Mutating a minibinder against an Actinomadura DUF1016 family protein

Target sequence: MPFTRWKKIGDQLSALANASAWWLGDWLVYGEARYPERYKQAVKETTLDYQTLRNYAWISRKIDKSRRRVTLSFQHHAEVASLPEDEQEEWLDRAEKFSWSRNLLRQYLRVHRETSGEAGDGRPAKGVVIQVNVPTSEEERWLEAARRMDRPLDEWMIITLSRVADALLRGKNEITVQPK

Starting binder sequence: MSAEELMEKIEENLEELQEKQSEIEELFDEADKSDEPSEDGYEEIFYRLQGLIKSIKKAEKLVEILEEMLEQ

All structures and effects here were computed, with each effect judged by comparing predicted interfaces, and nothing was measured.

Step 1. The binder was mutated from L to I at positions 14 and 17, both in helix 1. The result was a poorer predicted binder than the starting design, which remained the current lead. Position 14 still met target I9 and Q12 but lost L13, while position 17 kept target L16. Isoleucine branches closer to the backbone, which may have fitted this surface less well.

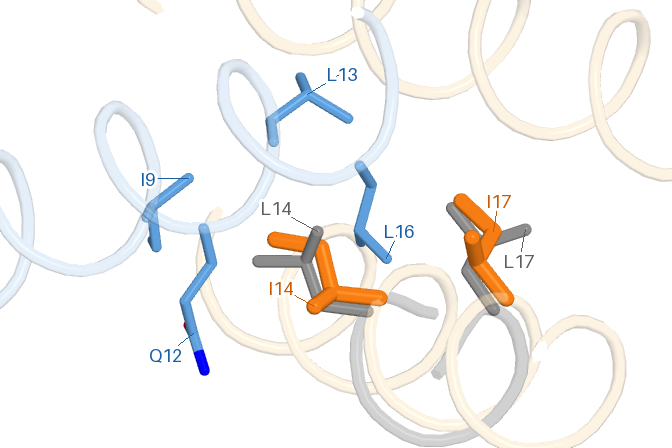
L to I at positions 14 and 17 beside target I9, Q12, L13 and L16, with old side chains gray, new ones orange and target residues blue. Each close-up shows one of several predicted models, with close polar atoms joined by dashes; a bond that most other predictions lack is treated as absent in the text.

Step 2. Helix 2 received I to R at position 56 and E to I at position 60. Predicted binding was greatly reduced, and the binder could no longer be placed reliably. I56 had rested against target L16 and A17, and E60 against target L13. A long, charged arginine probably suited that nonpolar patch poorly, though the mutations were not tested separately.

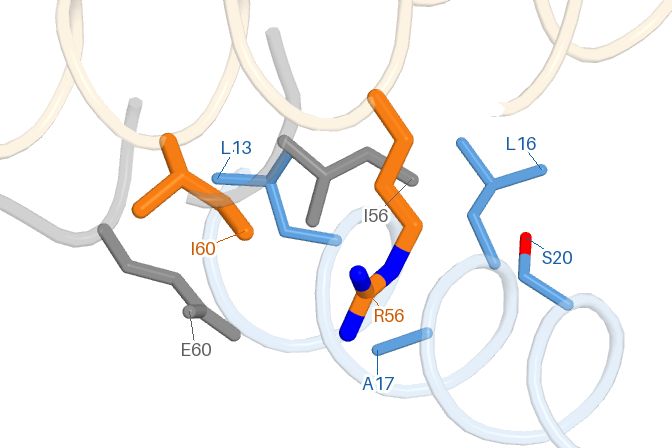
I to R at position 56 and E to I at position 60, with target L13, L16, A17 and S20.

Step 3. M to A at position 7 was combined with I to V at position 53. The pair was expected to enhance affinity and became the current lead. A7 kept target M1 but gave up R5 and I9. V53 retained target S20, L24 and L48, while binder L52 gained S20 and binder F46 gained target V43. Smaller side chains may have let the helices settle more comfortably.

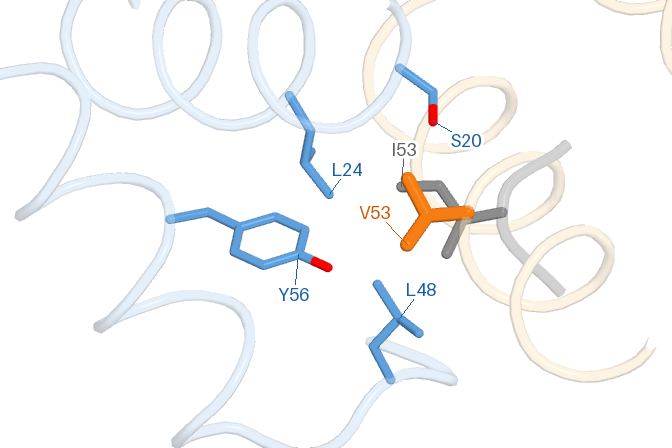
I to V at position 53, with target S20, L24, L48 and Y56.

Step 4. The mutations were D to Y at position 40 and F to I at position 46. Their predicted effect was strongly negative. Position 40 lost its salt bridge to target R38. F46 had nestled among target L24, W27, L28, A42 and V43, whereas I46 reached only A42 and T46, and the binder repositioned. Losing either the charge or the ring could have been responsible.

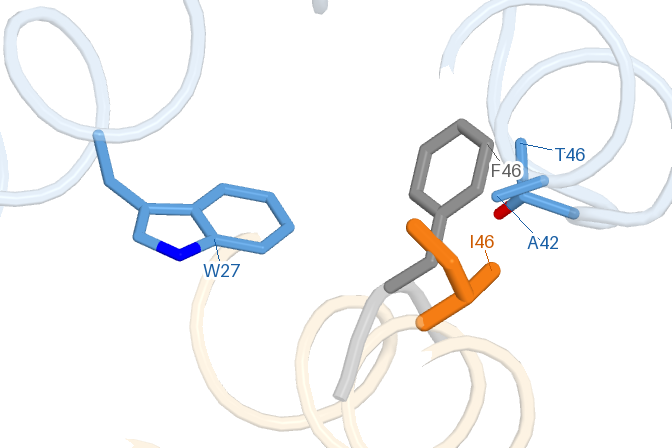
F to I at position 46, with target W27, A42 and T46 and the old binder overlaid on the new pose.

Step 5. E to Y at position 43, together with I to Y at position 56, was predicted to weaken binding severely. No dependable binding arrangement emerged. The first mutation removed a salt bridge partner for target R38, and the second brought a bulky ring that may have crowded target L16 and A17.

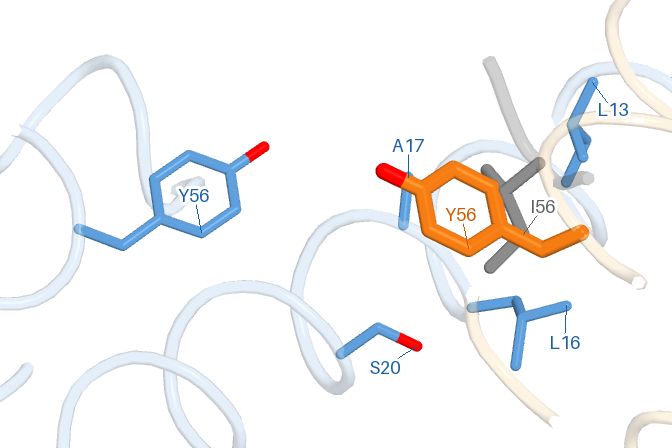
I to Y at binder position 56, with target L13, L16, A17, S20 and Y56.

Step 6. Y to S at position 47 and I to S at position 56 gave a much poorer predicted binder, again of uncertain placement. Y47 had touched target A42 and hydrogen bonded to target E45. Charged, aromatic and small polar replacements for I56 had now all fared badly, suggesting a need for a medium aliphatic side chain, although each came with a second mutation.

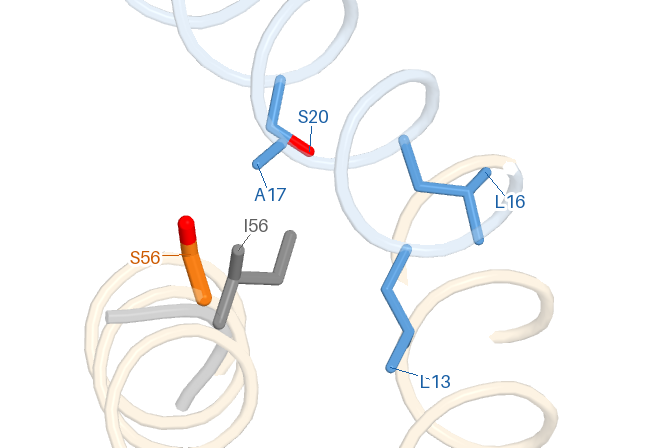
I to S at position 56, with target L13, L16, A17 and S20.

Step 7. With F to G at position 46 and L to A at position 70, predicted binding was sharply reduced. G46 only grazed target W27, vacating the hydrophobic site the ring had filled, and A70 lost hold of target M1 and W6. Both mutations removed nonpolar surface, and glycine may also have loosened helix 2.

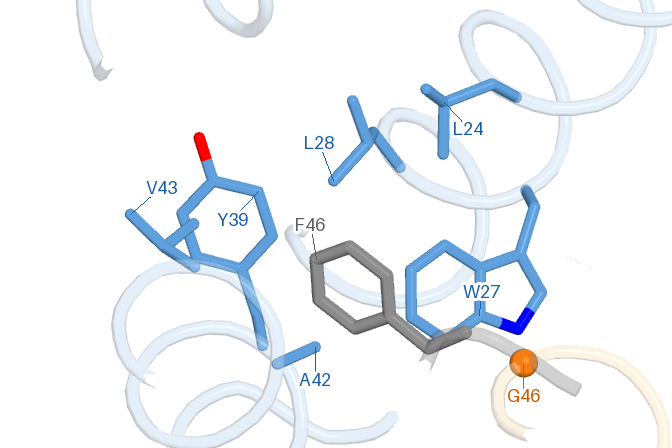
F to G at position 46, with target L24, W27, L28, Y39, A42 and V43.

Step 8. E to D at position 4 was paired with Y to W at position 42. Predicted binding was improved, and both mutations entered the current lead. D4 preserved the salt bridge to target R5. W42 kept the tyrosine's hydrogen bonding with target W27 and its contacts with W27, Y30, G31 and Y35, and added R38, Y39 and A42. The larger ring plausibly filled this aromatic pocket better, though its contribution was not isolated.

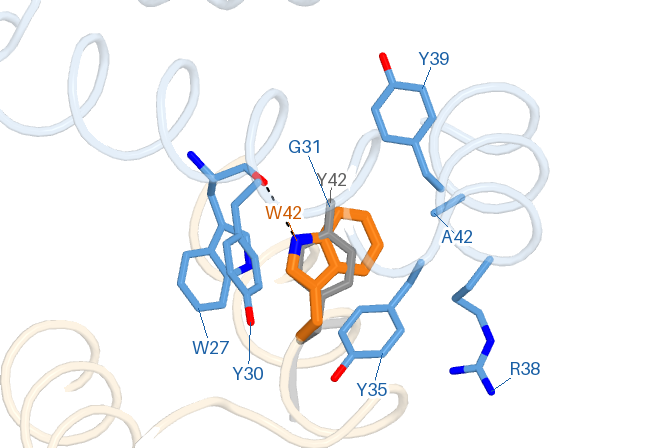
Y to W at position 42, with target W27, Y30, G31, Y35, R38, Y39 and A42.

Step 9. The binder took E to D at position 15 and Q to V at position 50. This was expected to reduce affinity substantially. D15 gained a hydrogen bond to target Q12, where E15 had no lasting contact. Q50, however, had hydrogen bonded to target T46 and the T47 backbone and leaned on L48. Valine has no polar side-chain group for such bonds and touched only target E45.

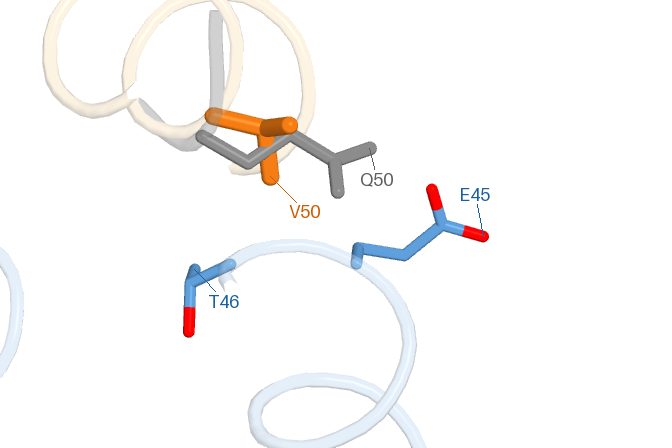
Q to V at position 50, with target E45 and T46 and the old binder overlaid on the new pose.

Step 10. E to R at position 26 and E to Q at position 67 left predicted binding essentially unchanged, so neither was kept. Position 26 stayed clear of the target in both forms, and Q67 lay against target W6 as E67 had. That contact apparently did not need a negative charge.

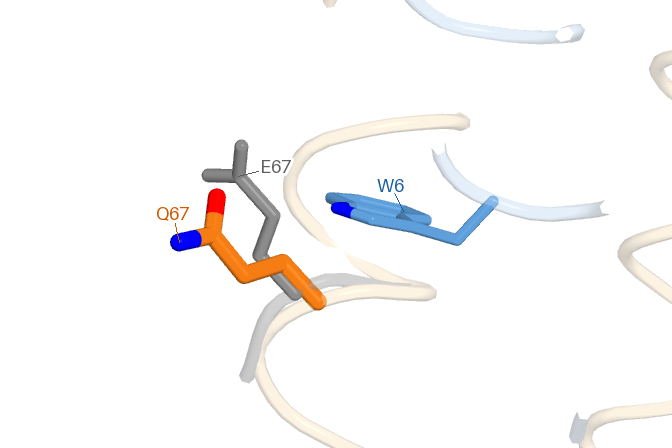
E to Q at position 67, with target W6.

Step 11. Q to V at position 50 was next combined with E to Q at position 67. The predicted effect was markedly negative. V50 again traded the hydrogen bonds to the target's T46 and T47 loop for contact with E45, and Q67 slipped off target W6. Since Q67 had been tolerated in step 10 and V50 was shared with step 9, the valine was the likelier cause.

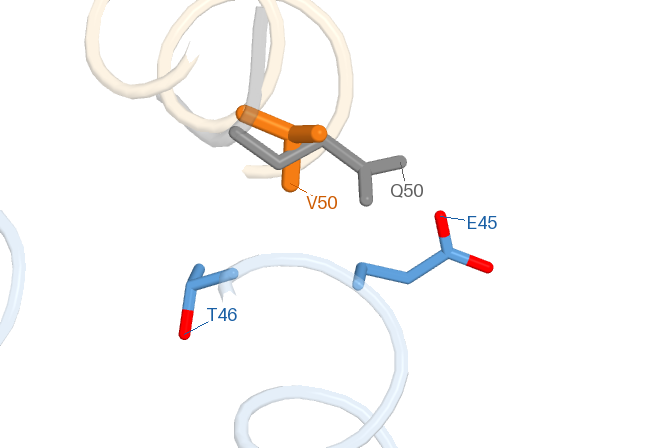
Q to V at position 50, with target E45 and T46 and the old binder superposed on the new pose.

Step 12. S to V at position 38, in the binder's loop, and I to V at position 45 were predicted to weaken binding greatly. V38 lost the serine's faint contact with target Y35, while V45 still met target W27. The binder moved, and its helix 1 lost contacts with target R5, I9 and L16. The small local differences did not explain that movement.

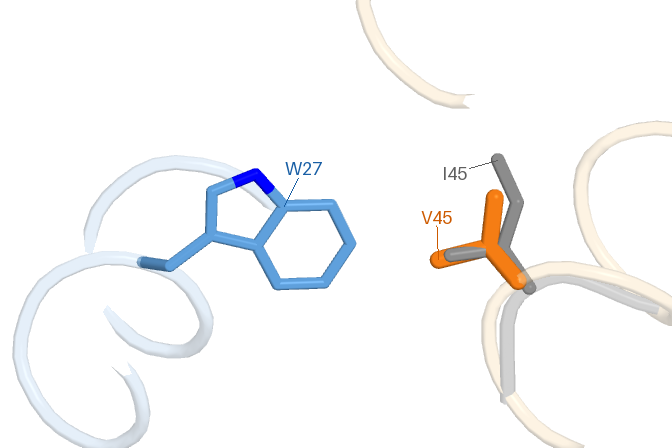
I to V at position 45, with target W27 and the old binder overlaid on the new pose.

Step 13. E to Q at position 11 and E to L at position 39 made a poorer predicted binder. Q11 still touched target I9, and L39 stayed against target Y35 and R38, gaining a backbone hydrogen bond to Y35. Yet their salt bridges to R5 and R38, respectively, vanished, as did those from binder D4 and D40. Both target arginines seemed to favor acidic partners.

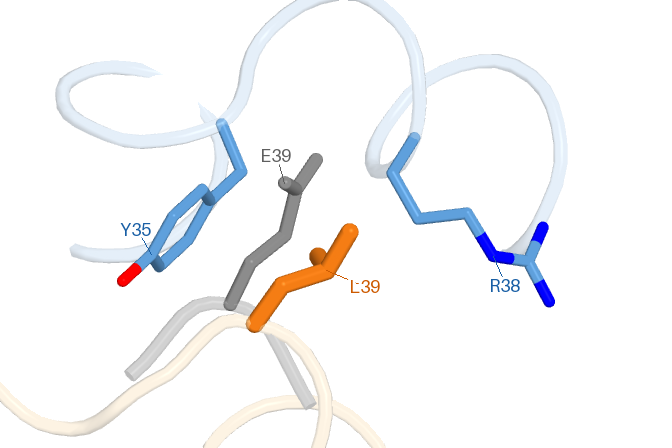
E to L at position 39, with target Y35 and R38.

Step 14. E to Q at position 36 came with L to W at position 49. The combination was expected to reduce affinity. Q36 gave up a salt bridge to target R34 and a hydrogen bond to Y30. L49 had fitted against target W23, L24 and W27, whereas W49 met W27 and L28 in an altered binding arrangement. Tryptophan may have been too large here.

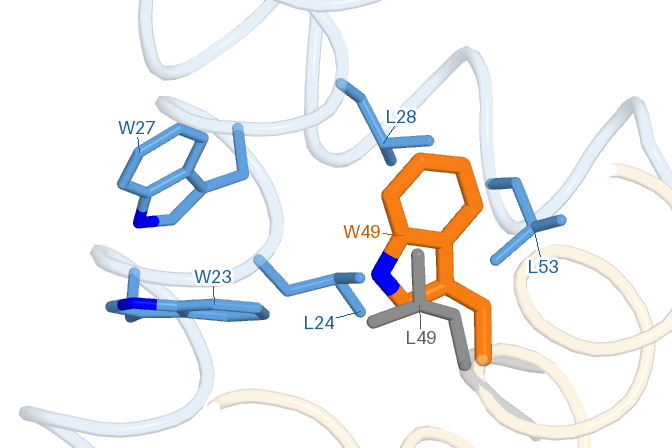
L to W at position 49, with target W23, L24, W27, L28 and L53 and the old binder overlaid on the new pose.

Step 15. After S to M at position 38 and E to D at position 43, predicted binding was heavily reduced. M38 found no stable partner, and D43 merely brushed target A42, perhaps too short to keep the salt bridge to R38. The binder moved much as in step 12, hinting that its loop preferred the small, polar S38.

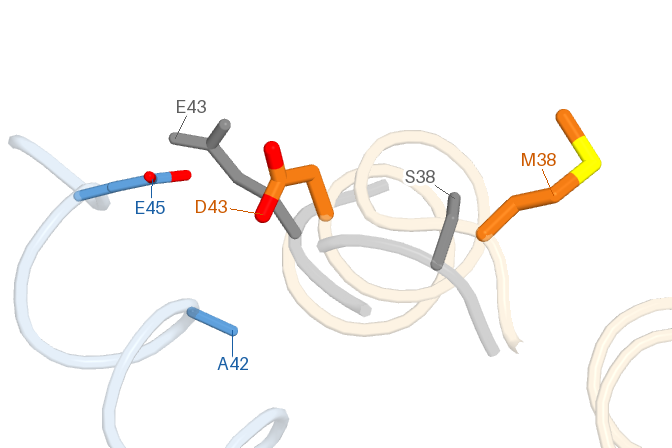
E to D at position 43 and S to M at position 38, with target A42 and E45 and the old binder overlaid on the new pose.

Step 16. I to W at position 45 and L to P at position 70 produced a far poorer predicted binder. W45 added bulk but, like I45, contacted only target W27. P70 lost target M1 and W6, as alanine had, and proline may also have frayed the end of helix 2.

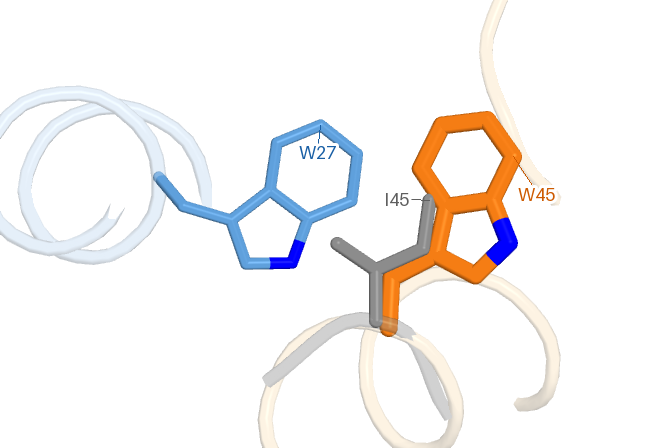
I to W at position 45, with target W27.

Step 17. The mutations E to R at position 11 and K to N at position 57 had a strongly negative predicted effect. R11 scarcely met target I9, and the salt bridges from binder positions 4 and 11 to target R5 disappeared, possibly through charge repulsion. The shorter N57 lost the lysine's contact with target L48 and only skimmed target Y56.

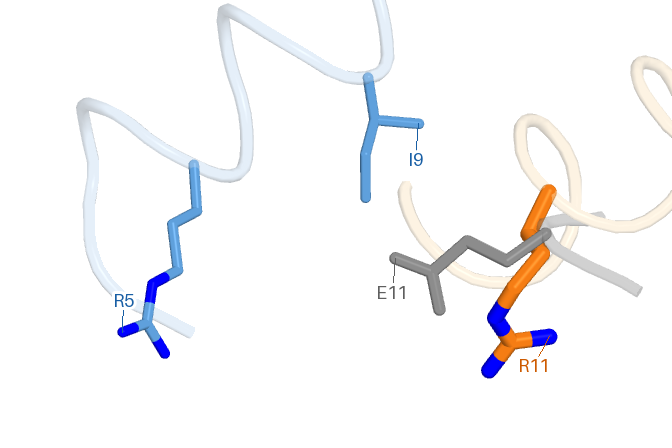
E to R at position 11, with target R5 and I9.

The best design was the lead from step 8, carrying D4, A7, W42 and V53. It was a much better predicted binder than the starting design, with a confidently modelled interface.

Final binder sequence: MSADELAEKIEENLEELQEKQSEIEELFDEADKSDEPSEDGWEEIFYRLQGLVKSIKKAEKLVEILEEMLEQ

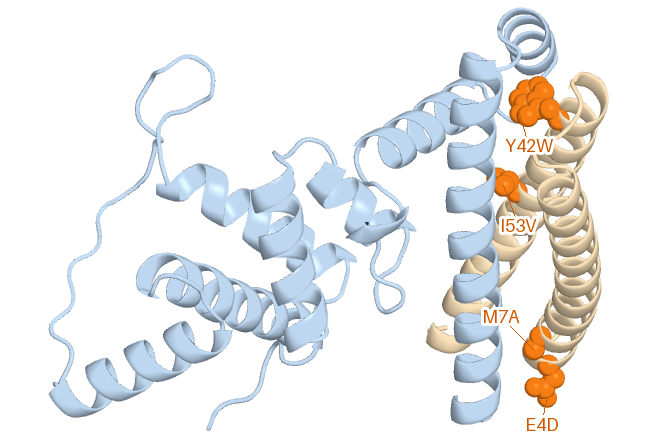
The whole final complex, with the target pale blue, the binder pale orange and side chains that differ from the start as orange spheres.

Because mutations came in pairs, most single-position preferences remain inferences. The predictions favor a hydrophobic center on binder helix 2: tryptophan at 42 in the pocket around target W27, Y30 and Y35, phenylalanine at 46 against target L24 and L28, and medium aliphatic residues at 45, 49 and 56. Small A7 and V53 were favored together, and leucines at 14, 17 and 70 covered the target's N-terminal stretch.

Around that center, the predictions favor glutamine at binder position 50 to hydrogen bond with target T46 and T47, and acidic residues facing the target's arginines: 4 and 11 for R5, 36 for R34, and 39, 40 and 43 for R38. They argue against removing those charges, shortening E43, shrinking F46 or L70, putting tryptophan at 45 or 49, or replacing S38, Q50 or I56 with the residues tried here.